# Mutating an antibody Fv against the chaperone IpgE

The surface this Fv covers on the bacterial chaperone IpgE is mostly helical, with some strand and loop alongside. It mixes aliphatic and aromatic side chains with acidic and basic ones. Every structure and binding outcome here comes from computation, and none has been measured.

Target sequence: MEDLADVICRALGIPLIDIDDQAIMLDDDVLIYIEKEGDSINLLCPFCALPENINDLIYALSLNYSEKICLATDDEGGNLIARLDLTGINEFEDVYVNTEYYISRVRWLKDEFARRMKGY

Starting Fv: VH: QVQLVQSGAEVKKPGASVKVSCKASGYTFTSHLMHWVRQAPGQGLEWMGYIHPEYGFTKYNEKFRGKATMTSDTSASTAYMELSSLRSDDTAVYYCARTKRFRRDLDYWGQGTTVTVSS VL: DIVMTQSPSTLSASVGDRVTITCKASQDEYAERAWYQQKPGKAPKLLISDATNLQSGVPSRFSGSGSGTEFTLTISSLQPDDFATYFCQQANVYTTTFGQGTKLEIK

Co-folded model of the target and the binder:
Amino acid sequence: MEDLADVICRALGIPLIDIDDQAIMLDDDVLIYIEKEGDSINLLCPFCALPENINDLIYALSLNYSEKICLATDDEGGNLIARLDLTGINEFEDVYVNTEYYISRVRWLKDEFARRMKGY
Amino acid sequence: QVQLVQSGAEVKKPGASVKVSCKASGYTFTSHLMHWVRQAPGQGLEWMGYIHPEYGFTKYNEKFRGKATMTSDTSASTAYMELSSLRSDDTAVYYCARTKRFRRDLDYWGQGTTVTVSS
Amino acid sequence: DIVMTQSPSTLSASVGDRVTITCKASQDEYAERAWYQQKPGKAPKLLISDATNLQSGVPSRFSGSGSGTEFTLTISSLQPDDFATYFCQQANVYTTTFGQGTKLEIK
């Protein structure tokens, strides 16, 4: 039975290594953490600095209403974090498709918040 | 140098099938996805789907599900696309093109394979 | 379903002109955006990836811009070698859609 962390490593195209909060830089533009705790496994990406403008924070919250990916802040309140829960997804194709979705959304989020924080 | 070399032109009758090959060189074949794109005479580009060569799974444009079958042979660094039950409106140039994992821009293209279906 | 509208369909311009080709998507969805050049009898060639990233070997007179539902390809000073058909692409994890093409004719 292949472990879910191993399936994620295969999907990302990285070696099968012990995943203990190591950061993975994908294509020089997406920094991913794989967080494993018990049976739960999540992808995390700090994708921008936490916005100072309240309207940008409300916008981030509004994306949580309609999106599979959870937007949160880190413990220090320094960054917006994109989180995707992959717990219980064991088929390689499903892990790959969800990982593709996550990476695509992170790229969009980085661009979207960069635009908003520059004021266009 | 990255190269994608496709098999030669084909002339087929309606109802037949055709299998187009795309041989890759100049990069690690399994590090990229292989896409297939159709261009009917005088028309634009139409995405057909892709194959992930290392793992063999495919994703099809729904229009081509059941019509096209995409496969690969990693030992030969070659991707294949087979069209079944050919009709005259399958007449087109068929391109293979690659992209990095988790990207969708098609950075290198094959020269194209003309498939002509005529009665 | 994302519908891509590329304009204009045909563009006639003189050497040295600045030209702009526009692509508009029906929805402001997440998507990767690219531009391709195709000369008669040849495969398309990638010019711009991710809306703004100029590909290696593409002349600096080509540039891309835009966000949301609209993105553009600009040629700042048209050269004779730029006679071609141009296609935009918008893609997400599920589908890839091409614009219908713009034929650029040099007077």
């Amino acid at each position: 039975m292949e472990d879910l962390a191993d399936v994620i490593c295969r999907a990302l195209g990285i070696p099968l290594i012990d995943i203990d909060d190591q950061a993975i830089m994908l294509d020089d533009d997406v920094l991913i953490y794989i967080e494993k705790e018990g049976d739960s496994i999540n992808l995390l990406c700090p994708f921008c600095a936490l916005p100072e403008n309240i309207n940008d924070l409300i916008y981030a919250l509004s994306l949580n209403y309609s999106e599979k990916i959870c937007l949160a802040t880190d413990d220090e309140g320094g960054n917006l974090i994109a989180r995707l829960d992959l717990t219980g997804i064991n088929e390689f194709e499903d892990v790959y498709v969800n990982t593709e979705y996550y990476i695509s959304r992170v790229r969009w989020l980085k661009d979207e918040f960069a635009r908003r924080m520059k004021g266009y | 140098q990255v190269q994608l070399v496709q098999s030669g032109a084909e002339v087929k009758k309606p109802g037949a099938s055709v299998k187009v090959s795309c041989k890759a060189s100049g990069y690690t074949f399994t590090s990229h996805l292989m896409h297939w794109v159709r261009q009917a005479p005088g028309q634009g580009l139409e995405w057909m789907g892709y194959i992930h060569p290392e793992y063999g799974f495919t994703k099809y444009n729904e229009k081509f599900r059941g019509k096209a079958t995409m496969t690969s042979d990693t030992s030969a660094s070659t991707a294949y696309m087979e069209l079944s039950s050919l009709r005259s409106d399958d007449t087109a140039v068929y391109y293979c093109a690659r992209t990095k994992r988790f990207r969708r821009d098609l950075d290198y293209w094959g020269q194209g394979t003309t498939v002509t279906v005529s009665s | 379903d994302i519908v891509m509208t590329q304009s204009p369909s045909t563009l006639s311009a003189s050497v040295g002109d600045r030209v702009t080709i526009t692509c508009k998507a029906s929805q402001d969805e997440y998507a990767e955006r690219a531009w391709y050049q195709q000369k008669p009898g040849k495969a398309p060639k990638l010019l711009i990836s991710d809306a703004t990233n100029l590909q290696s070997g593409v002349p600096s007179r080509f540039s891309g811009s835009g966000s949301g539902t609209e993105f553009t390809l600009t040629i700042s000073s048209l050269q004779p070698d730029d006679f071609a058909t141009y296609f935009c692409q918008q893609a997400n994890v599920y589908t890839t859609t091409f614009g219908q093409g713009t034929k650029l004719e040099i007077k």

HC and LC mark the binder's heavy and light chains, numbered sequentially rather than by an antibody scheme. Residues without a chain label belong to IpgE. Each design is made from the template, meaning the best sequence so far.

## 1. HC Y55W and HC F102L

Here's what HC Y55W with HC F102L does to the starting Fv: it lowers predicted affinity. The pair enlarges an aromatic in CDR-H2 and replaces a CDR-H3 ring with a branched aliphatic chain. Neither the starting Fv nor this variant can be placed reliably on IpgE, so there are no contacts to compare.

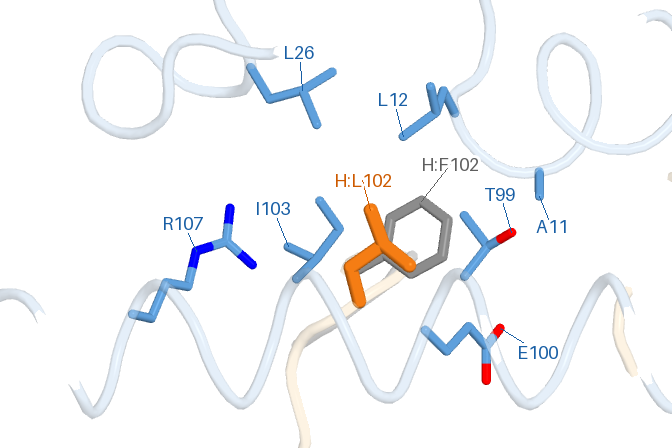
HC F102L near target L12, L26 and I103, with the old side chain in gray, the new one in orange and target residues in blue. The close-ups each come from a single predicted structure, whose polar contacts are dashed; the description keeps to bonds found in a majority of the models.

## 2. HC Y55K and HC R101K

As for HC Y55K with HC R101K, predicted binding suffers. CDR-H2 gains a positive charge, while CDR-H3 keeps its charge but trades a guanidinium for an amine. The binding mode is too uncertain to show why this hurts, and neither mutation is kept.

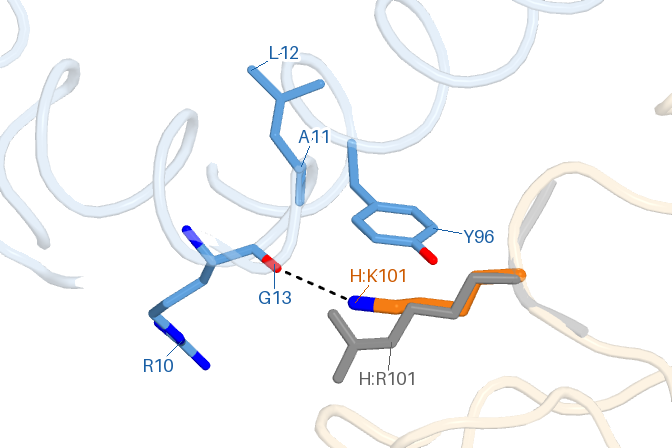
HC R101K with target R10, A11, L12 and Y96.

## 3. HC Y50F and HC R104F

Once HC Y50F and HC R104F go in, the modelled interaction weakens. Removing a CDR-H2 hydroxyl and a CDR-H3 charge makes both loops more hydrophobic, but produces no dependable pose. The template stays.

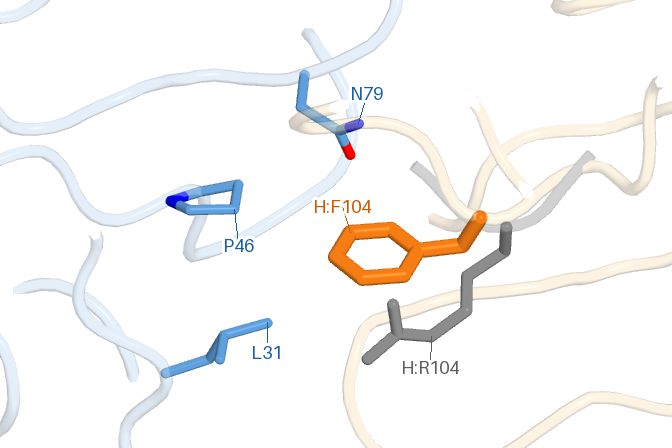
HC R104F with target L31, P46 and N79, the old binder overlaid on the new pose.

## 4. HC Y55L and HC F57H

Combining HC Y55L with HC F57H reduces computed affinity. Both sit in CDR-H2, where one ring becomes aliphatic and another becomes a smaller, polar imidazole. With the complex still unsettled, neither can be singled out, and both are dropped.

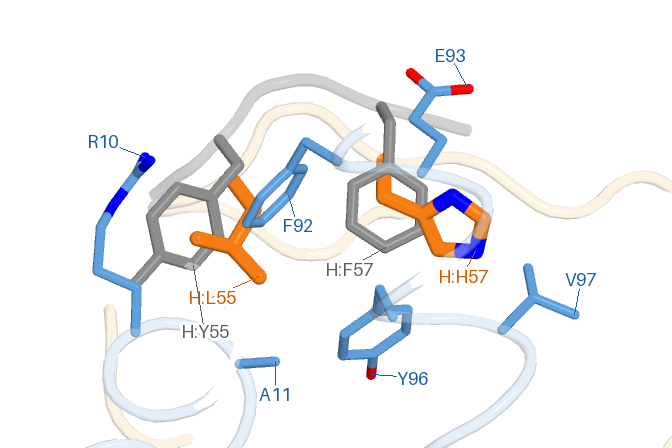
HC Y55L and HC F57H with target R10, A11, F92 and Y96.

## 5. HC Y55Q and HC R104Y

With HC Y55Q and HC R104Y, binding is predicted to get worse. CDR-H2 exchanges a ring for a neutral amide, and CDR-H3 exchanges a charge for a ring. No trustworthy interface emerges to explain the result.

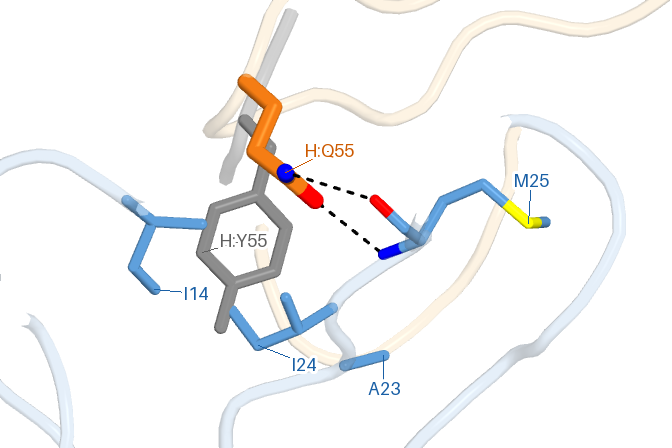
HC Y55Q with target I14, A23, I24 and M25, the old binder superposed on the new pose.

## 6. HC Y50F and LC Y30W

Once HC Y50F and LC Y30W are introduced, the predicted interaction weakens. These CDR-H2 and CDR-L1 positions stay aromatic but lose their hydroxyls. The Fv's placement remains doubtful, so we can't tell whether hydrogen bonding is involved.

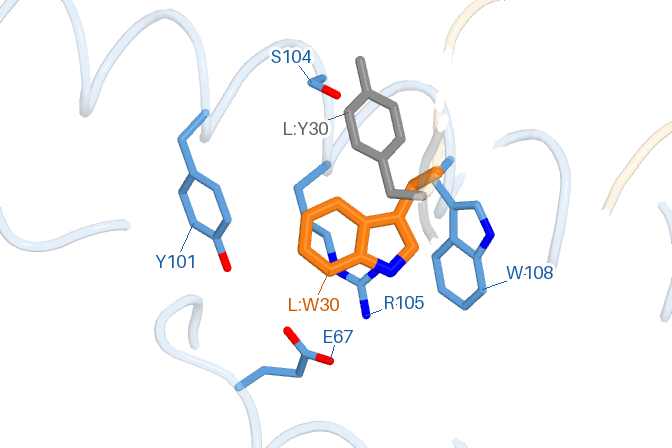
LC Y30W with target E67, Y101, R105 and W108.

## 7. HC L33N and HC F102I

Here's the effect of HC L33N with HC F102I: expected affinity falls. CDR-H1 takes a polar amide in place of leucine, and CDR-H3 takes a beta-branched side chain in place of a ring. Again, no reliable contacts are available to interpret.

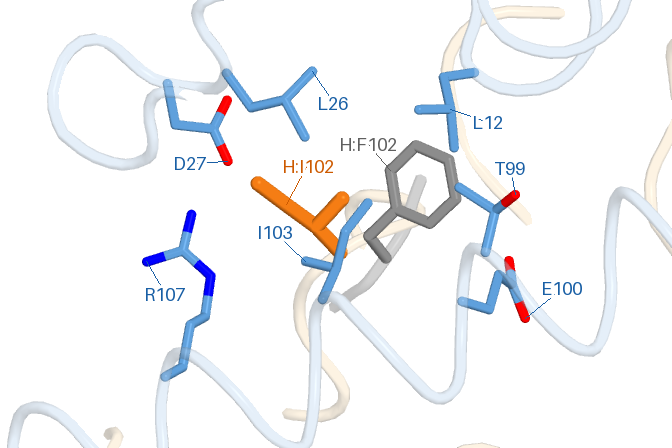
HC F102I with target L12, L26, D27 and I103.

## 8. HC Y55D and LC Y30D

In the case of HC Y55D plus LC Y30D, modelled binding suffers. Short carboxylates replace tyrosines in CDR-H2 and CDR-L1. Aspartate is costly to bury, but without a credible pose that explanation is a guess. The starting Fv remains the template.

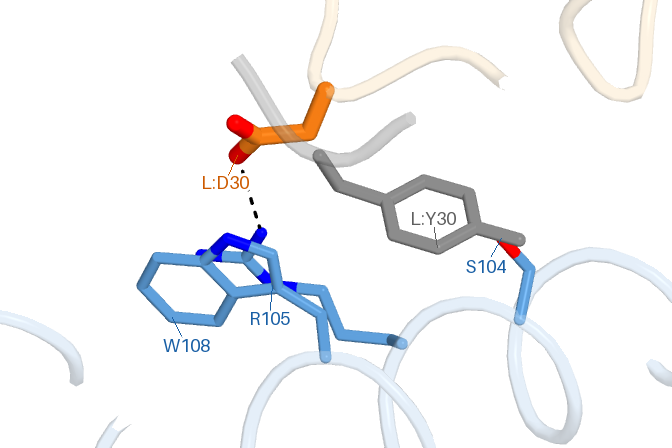
LC Y30D with target S104, R105 and W108.

## 9. HC Y55L and HC R101F

Once HC Y55L and HC R101F are in place, the predicted interaction strengthens greatly. The Fv now has a well-defined position on IpgE. HC L55 in CDR-H2 rests against R10, A11 and F92, while HC F101 in CDR-H3 meets A11, L12 and Y96.

This patch is largely nonpolar, with a positive charge at R10, so it plausibly suits phenylalanine better than arginine or the lysine of design 2. HC Y55L also appears in design 4, but with a different partner, so neither mutation earns the credit alone. Both enter the template.

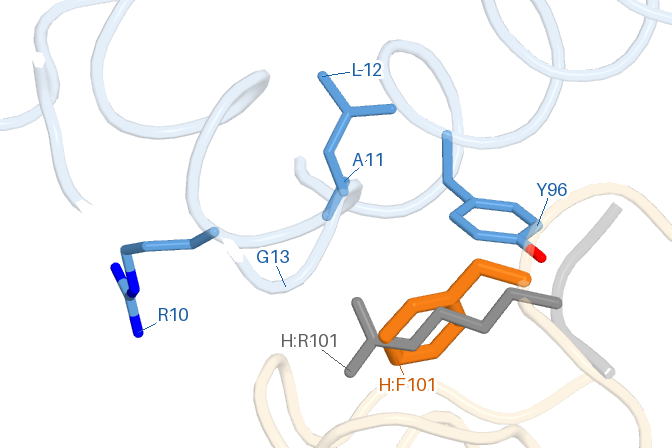
HC R101F with target R10, A11, L12 and Y96.

## 10. HC F57W and LC Y30F

HC F57W together with LC Y30F lowers predicted affinity sharply. In the template, HC F57 lies against F92, E93 and Y96. LC Y30 hydrogen-bonds to E67 and R105, leans on R105, and makes a backbone hydrogen bond with S104.

The variant no longer has a reliable pose. Tryptophan may be too bulky for the CDR-H2 site, and phenylalanine cannot make tyrosine's side-chain hydrogen bonds. Either could be responsible, and design 9 stays the template.

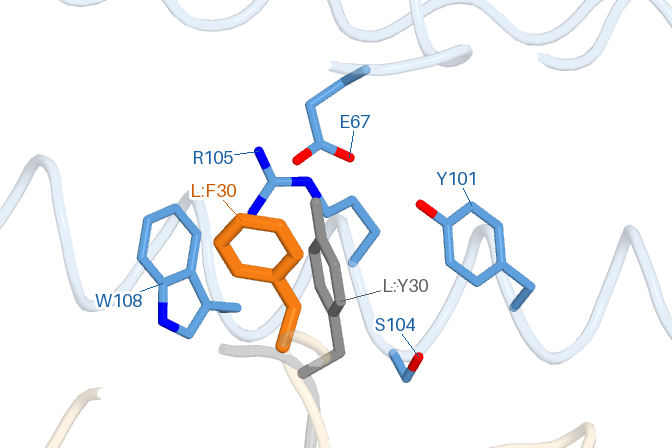
LC Y30F with target E67, S104, R105 and W108.

## 11. HC F102L and LC A31G

As for HC F102L with LC A31G, computed binding is about the same. HC F102 touches A11, L12, Y96, T99, E100 and I103, with backbone hydrogen bonds to Y96 and R107. Leucine keeps L12, E100 and I103 and picks up L26, but lacks those bonds. LC 31, in CDR-L1, has no lasting contact either way.

Elsewhere, HC H52 gains packing and a hydrogen bond to the backbone of A11, while HC K100 and HC R103 lose their salt bridges to D27. The gains and losses may cancel. Neither mutation carries forward.

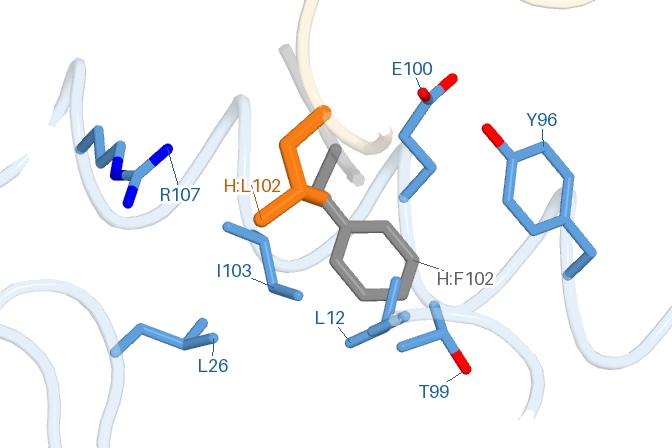
HC F102L with target L12, L26, E100 and I103.

## 12. HC F101Y and HC F102I

Once HC F101Y and HC F102I are made in CDR-H3, the modelled interaction strengthens. HC Y101 keeps L12 and Y96 and touches G13 instead of A11. HC I102 covers less ground than the ring it replaces, but reaches L26 while retaining E100, I103 and the backbone bond to Y96. HC H52 now packs against A11 and hydrogen-bonds to its backbone, and HC R104 gains a hydrogen bond to S104.

A compact isoleucine beside an aromatic may seat the loop better. Context probably matters, since HC F102I is also part of the weaker design 7. This pair joins the template.

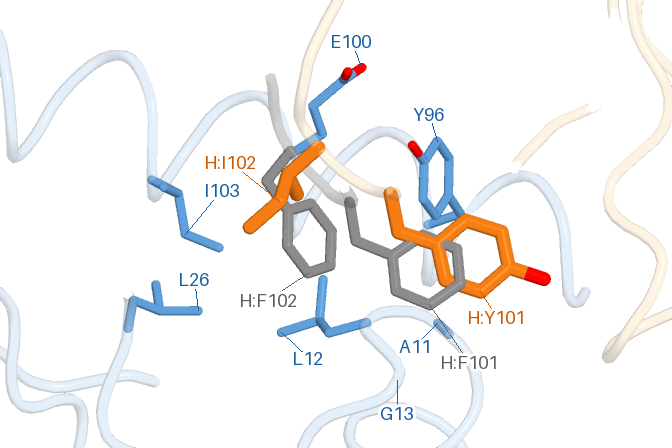
HC F101Y and HC F102I with target L12, G13, L26, Y96 and I103.

## 13. LC E32V and LC Y94L

Here's what LC E32V with LC Y94L does: it cuts predicted affinity severely. LC Y94 in CDR-L3 sits against V97, which leucine only grazes, suggesting that the ring's reach is useful. LC 32 in CDR-L1 has no stable target contact before or after, although it loses a negative charge. These contacts hardly explain so large a drop. Both mutations are discarded.

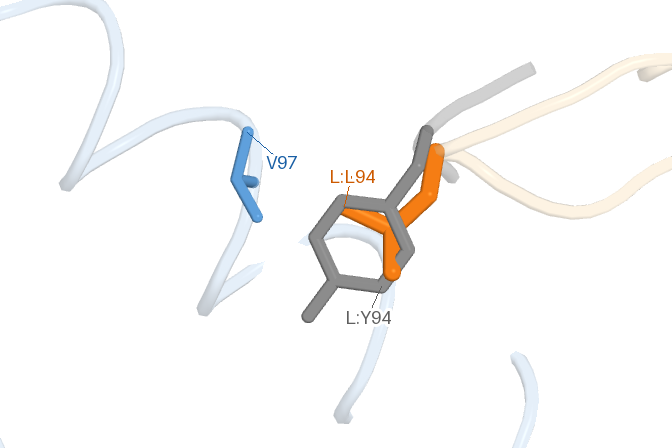
LC Y94L with target V97.

## 14. HC R104Q and LC T96S

With HC R104Q and LC T96S, predicted binding improves. HC R104 forms a salt bridge with E100 and a hydrogen bond to S104, whereas glutamine simply hydrogen-bonds to E100. LC 96, in CDR-L3, makes no persistent target contact as either residue.

The added contacts are elsewhere in CDR-H3: HC Y101 reaches A11, HC I102 makes a backbone hydrogen bond with R107, and HC R103 forms a salt bridge with D29. A shorter, neutral side chain may let the loop settle, though the serine could contribute indirectly. Both are carried forward.

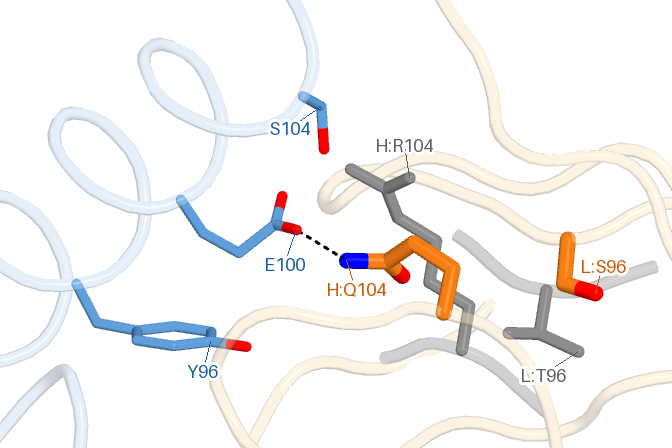
HC R104Q and LC T96S with target Y96, E100 and S104.

## 15. HC Y101F and HC I102L

Once HC Y101F and HC I102L are introduced, the computed interaction weakens greatly. At HC 101, phenylalanine still touches L12 and Y96 but loses A11, G13 and the backbone bond to Y96. The template's HC I102 contacts L12, L26, D27 and I103; leucine trades L26 and D27 for E100.

HC E54 also loses its packing and backbone hydrogen bond with R10, and HC K100 loses its salt bridge to D27. Conservative swaps seem able to shift the loop enough to disturb its neighbours. The template is unchanged.

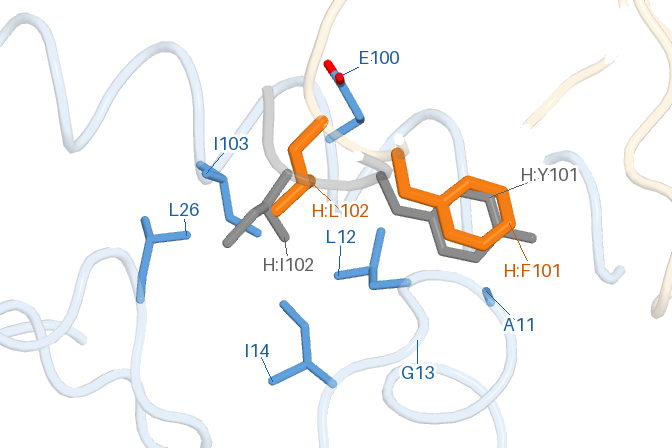
HC Y101F and HC I102L with target A11, L12, G13, L26 and I103.

## 16. HC I102L and LC R33L

Pairing HC I102L with LC R33L lowers expected affinity steeply. Leucine at HC 102 again gives up L26 and D27 for E100, and its backbone bond moves from R107 to Y96. HC R103 loses its D29 salt bridge and its packing against R107. LC 33 in CDR-L1 holds no steady contact in either form.

The repeat suggests that isoleucine's branching suits this template. Still, leucine is never tested alone and is tolerated in design 11, and LC R33 might support the Fv's own loops. Neither mutation is kept.

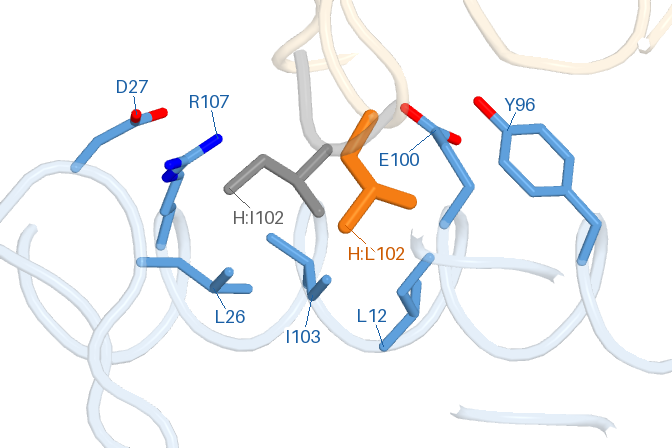
HC I102L with target L26, D27, Y96, E100 and R107.

## 17. LC Y30I and LC D50W

When it comes to LC Y30I with LC D50W, modelled binding suffers badly. In this template, LC Y30 lies against target Y101, R105 and W108; isoleucine exchanges target Y101 for S104. LC D50W removes a CDR-L2 negative charge close to D111, which should ease repulsion, yet the tryptophan only brushes R107.

CDR-H3 loses contacts too: HC K100 with D27, HC I102 with L26, and the packing of HC Y101 against Y96. The altered light-chain shape may tilt the whole Fv. Both mutations are dropped.

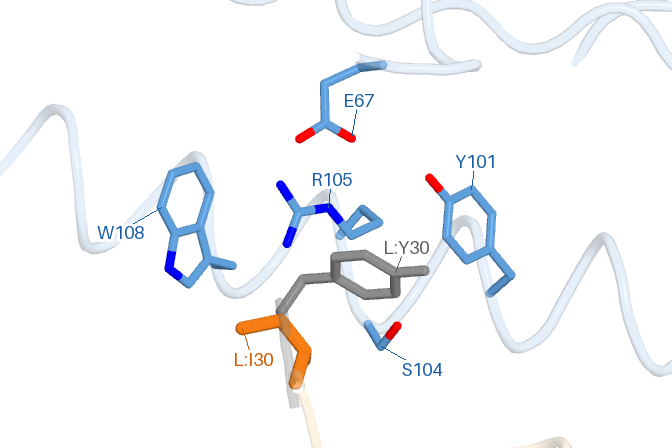
LC Y30I with target Y101, S104, R105 and W108.

## What IpgE wants from a binder

Design 14 is the best overall, with far better predicted binding than the starting Fv. It carries HC Y55L, HC R101Y, HC F102I, HC R104Q and LC T96S.

Final Fv: VH: QVQLVQSGAEVKKPGASVKVSCKASGYTFTSHLMHWVRQAPGQGLEWMGYIHPELGFTKYNEKFRGKATMTSDTSASTAYMELSSLRSDDTAVYYCARTKYIRQDLDYWGQGTTVTVSS VL: DIVMTQSPSTLSASVGDRVTITCKASQDEYAERAWYQQKPGKAPKLLISDATNLQSGVPSRFSGSGSGTEFTLTISSLQPDDFATYFCQQANVYTSTFGQGTKLEIK

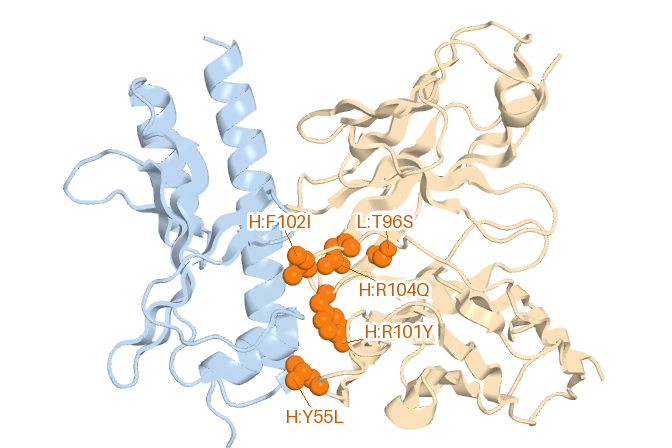
The whole final complex, with IpgE in pale blue, the Fv in pale orange and side chains that differ from the start as orange spheres.

The predictions favor a hydrophobic center over A11, L12, L26, F92, Y96 and I103. That means leucine at HC 55, phenylalanine at HC 57, an aromatic at HC 101 and a compact hydrophobe at HC 102, with tyrosine and isoleucine the best pairing tried. HC L33, HC Y50, HC H52 and LC V93 also surround Y96. Further out, the favored design keeps LC Y94 on V97 and LC Y30 against R105 and W108.

Around that center, the models favor complementary polar groups: HC E54 with R10, HC K59 with E93, HC K100 with D27, HC R103 with D27 and D29, and LC E32 with R107. A neutral amide at HC 104 is enough to engage E100.

Because the mutations come in pairs, these single-position preferences remain inferences. The predictions argue against a positive charge at HC 101, leucine at HC 102 in the final loop, tryptophan at HC 57 or LC 50, and replacing LC Y30 or LC Y94. Above all, they favor keeping CDR-H3 seated across the nonpolar patch, with its basic side chains within reach of D27 and D29.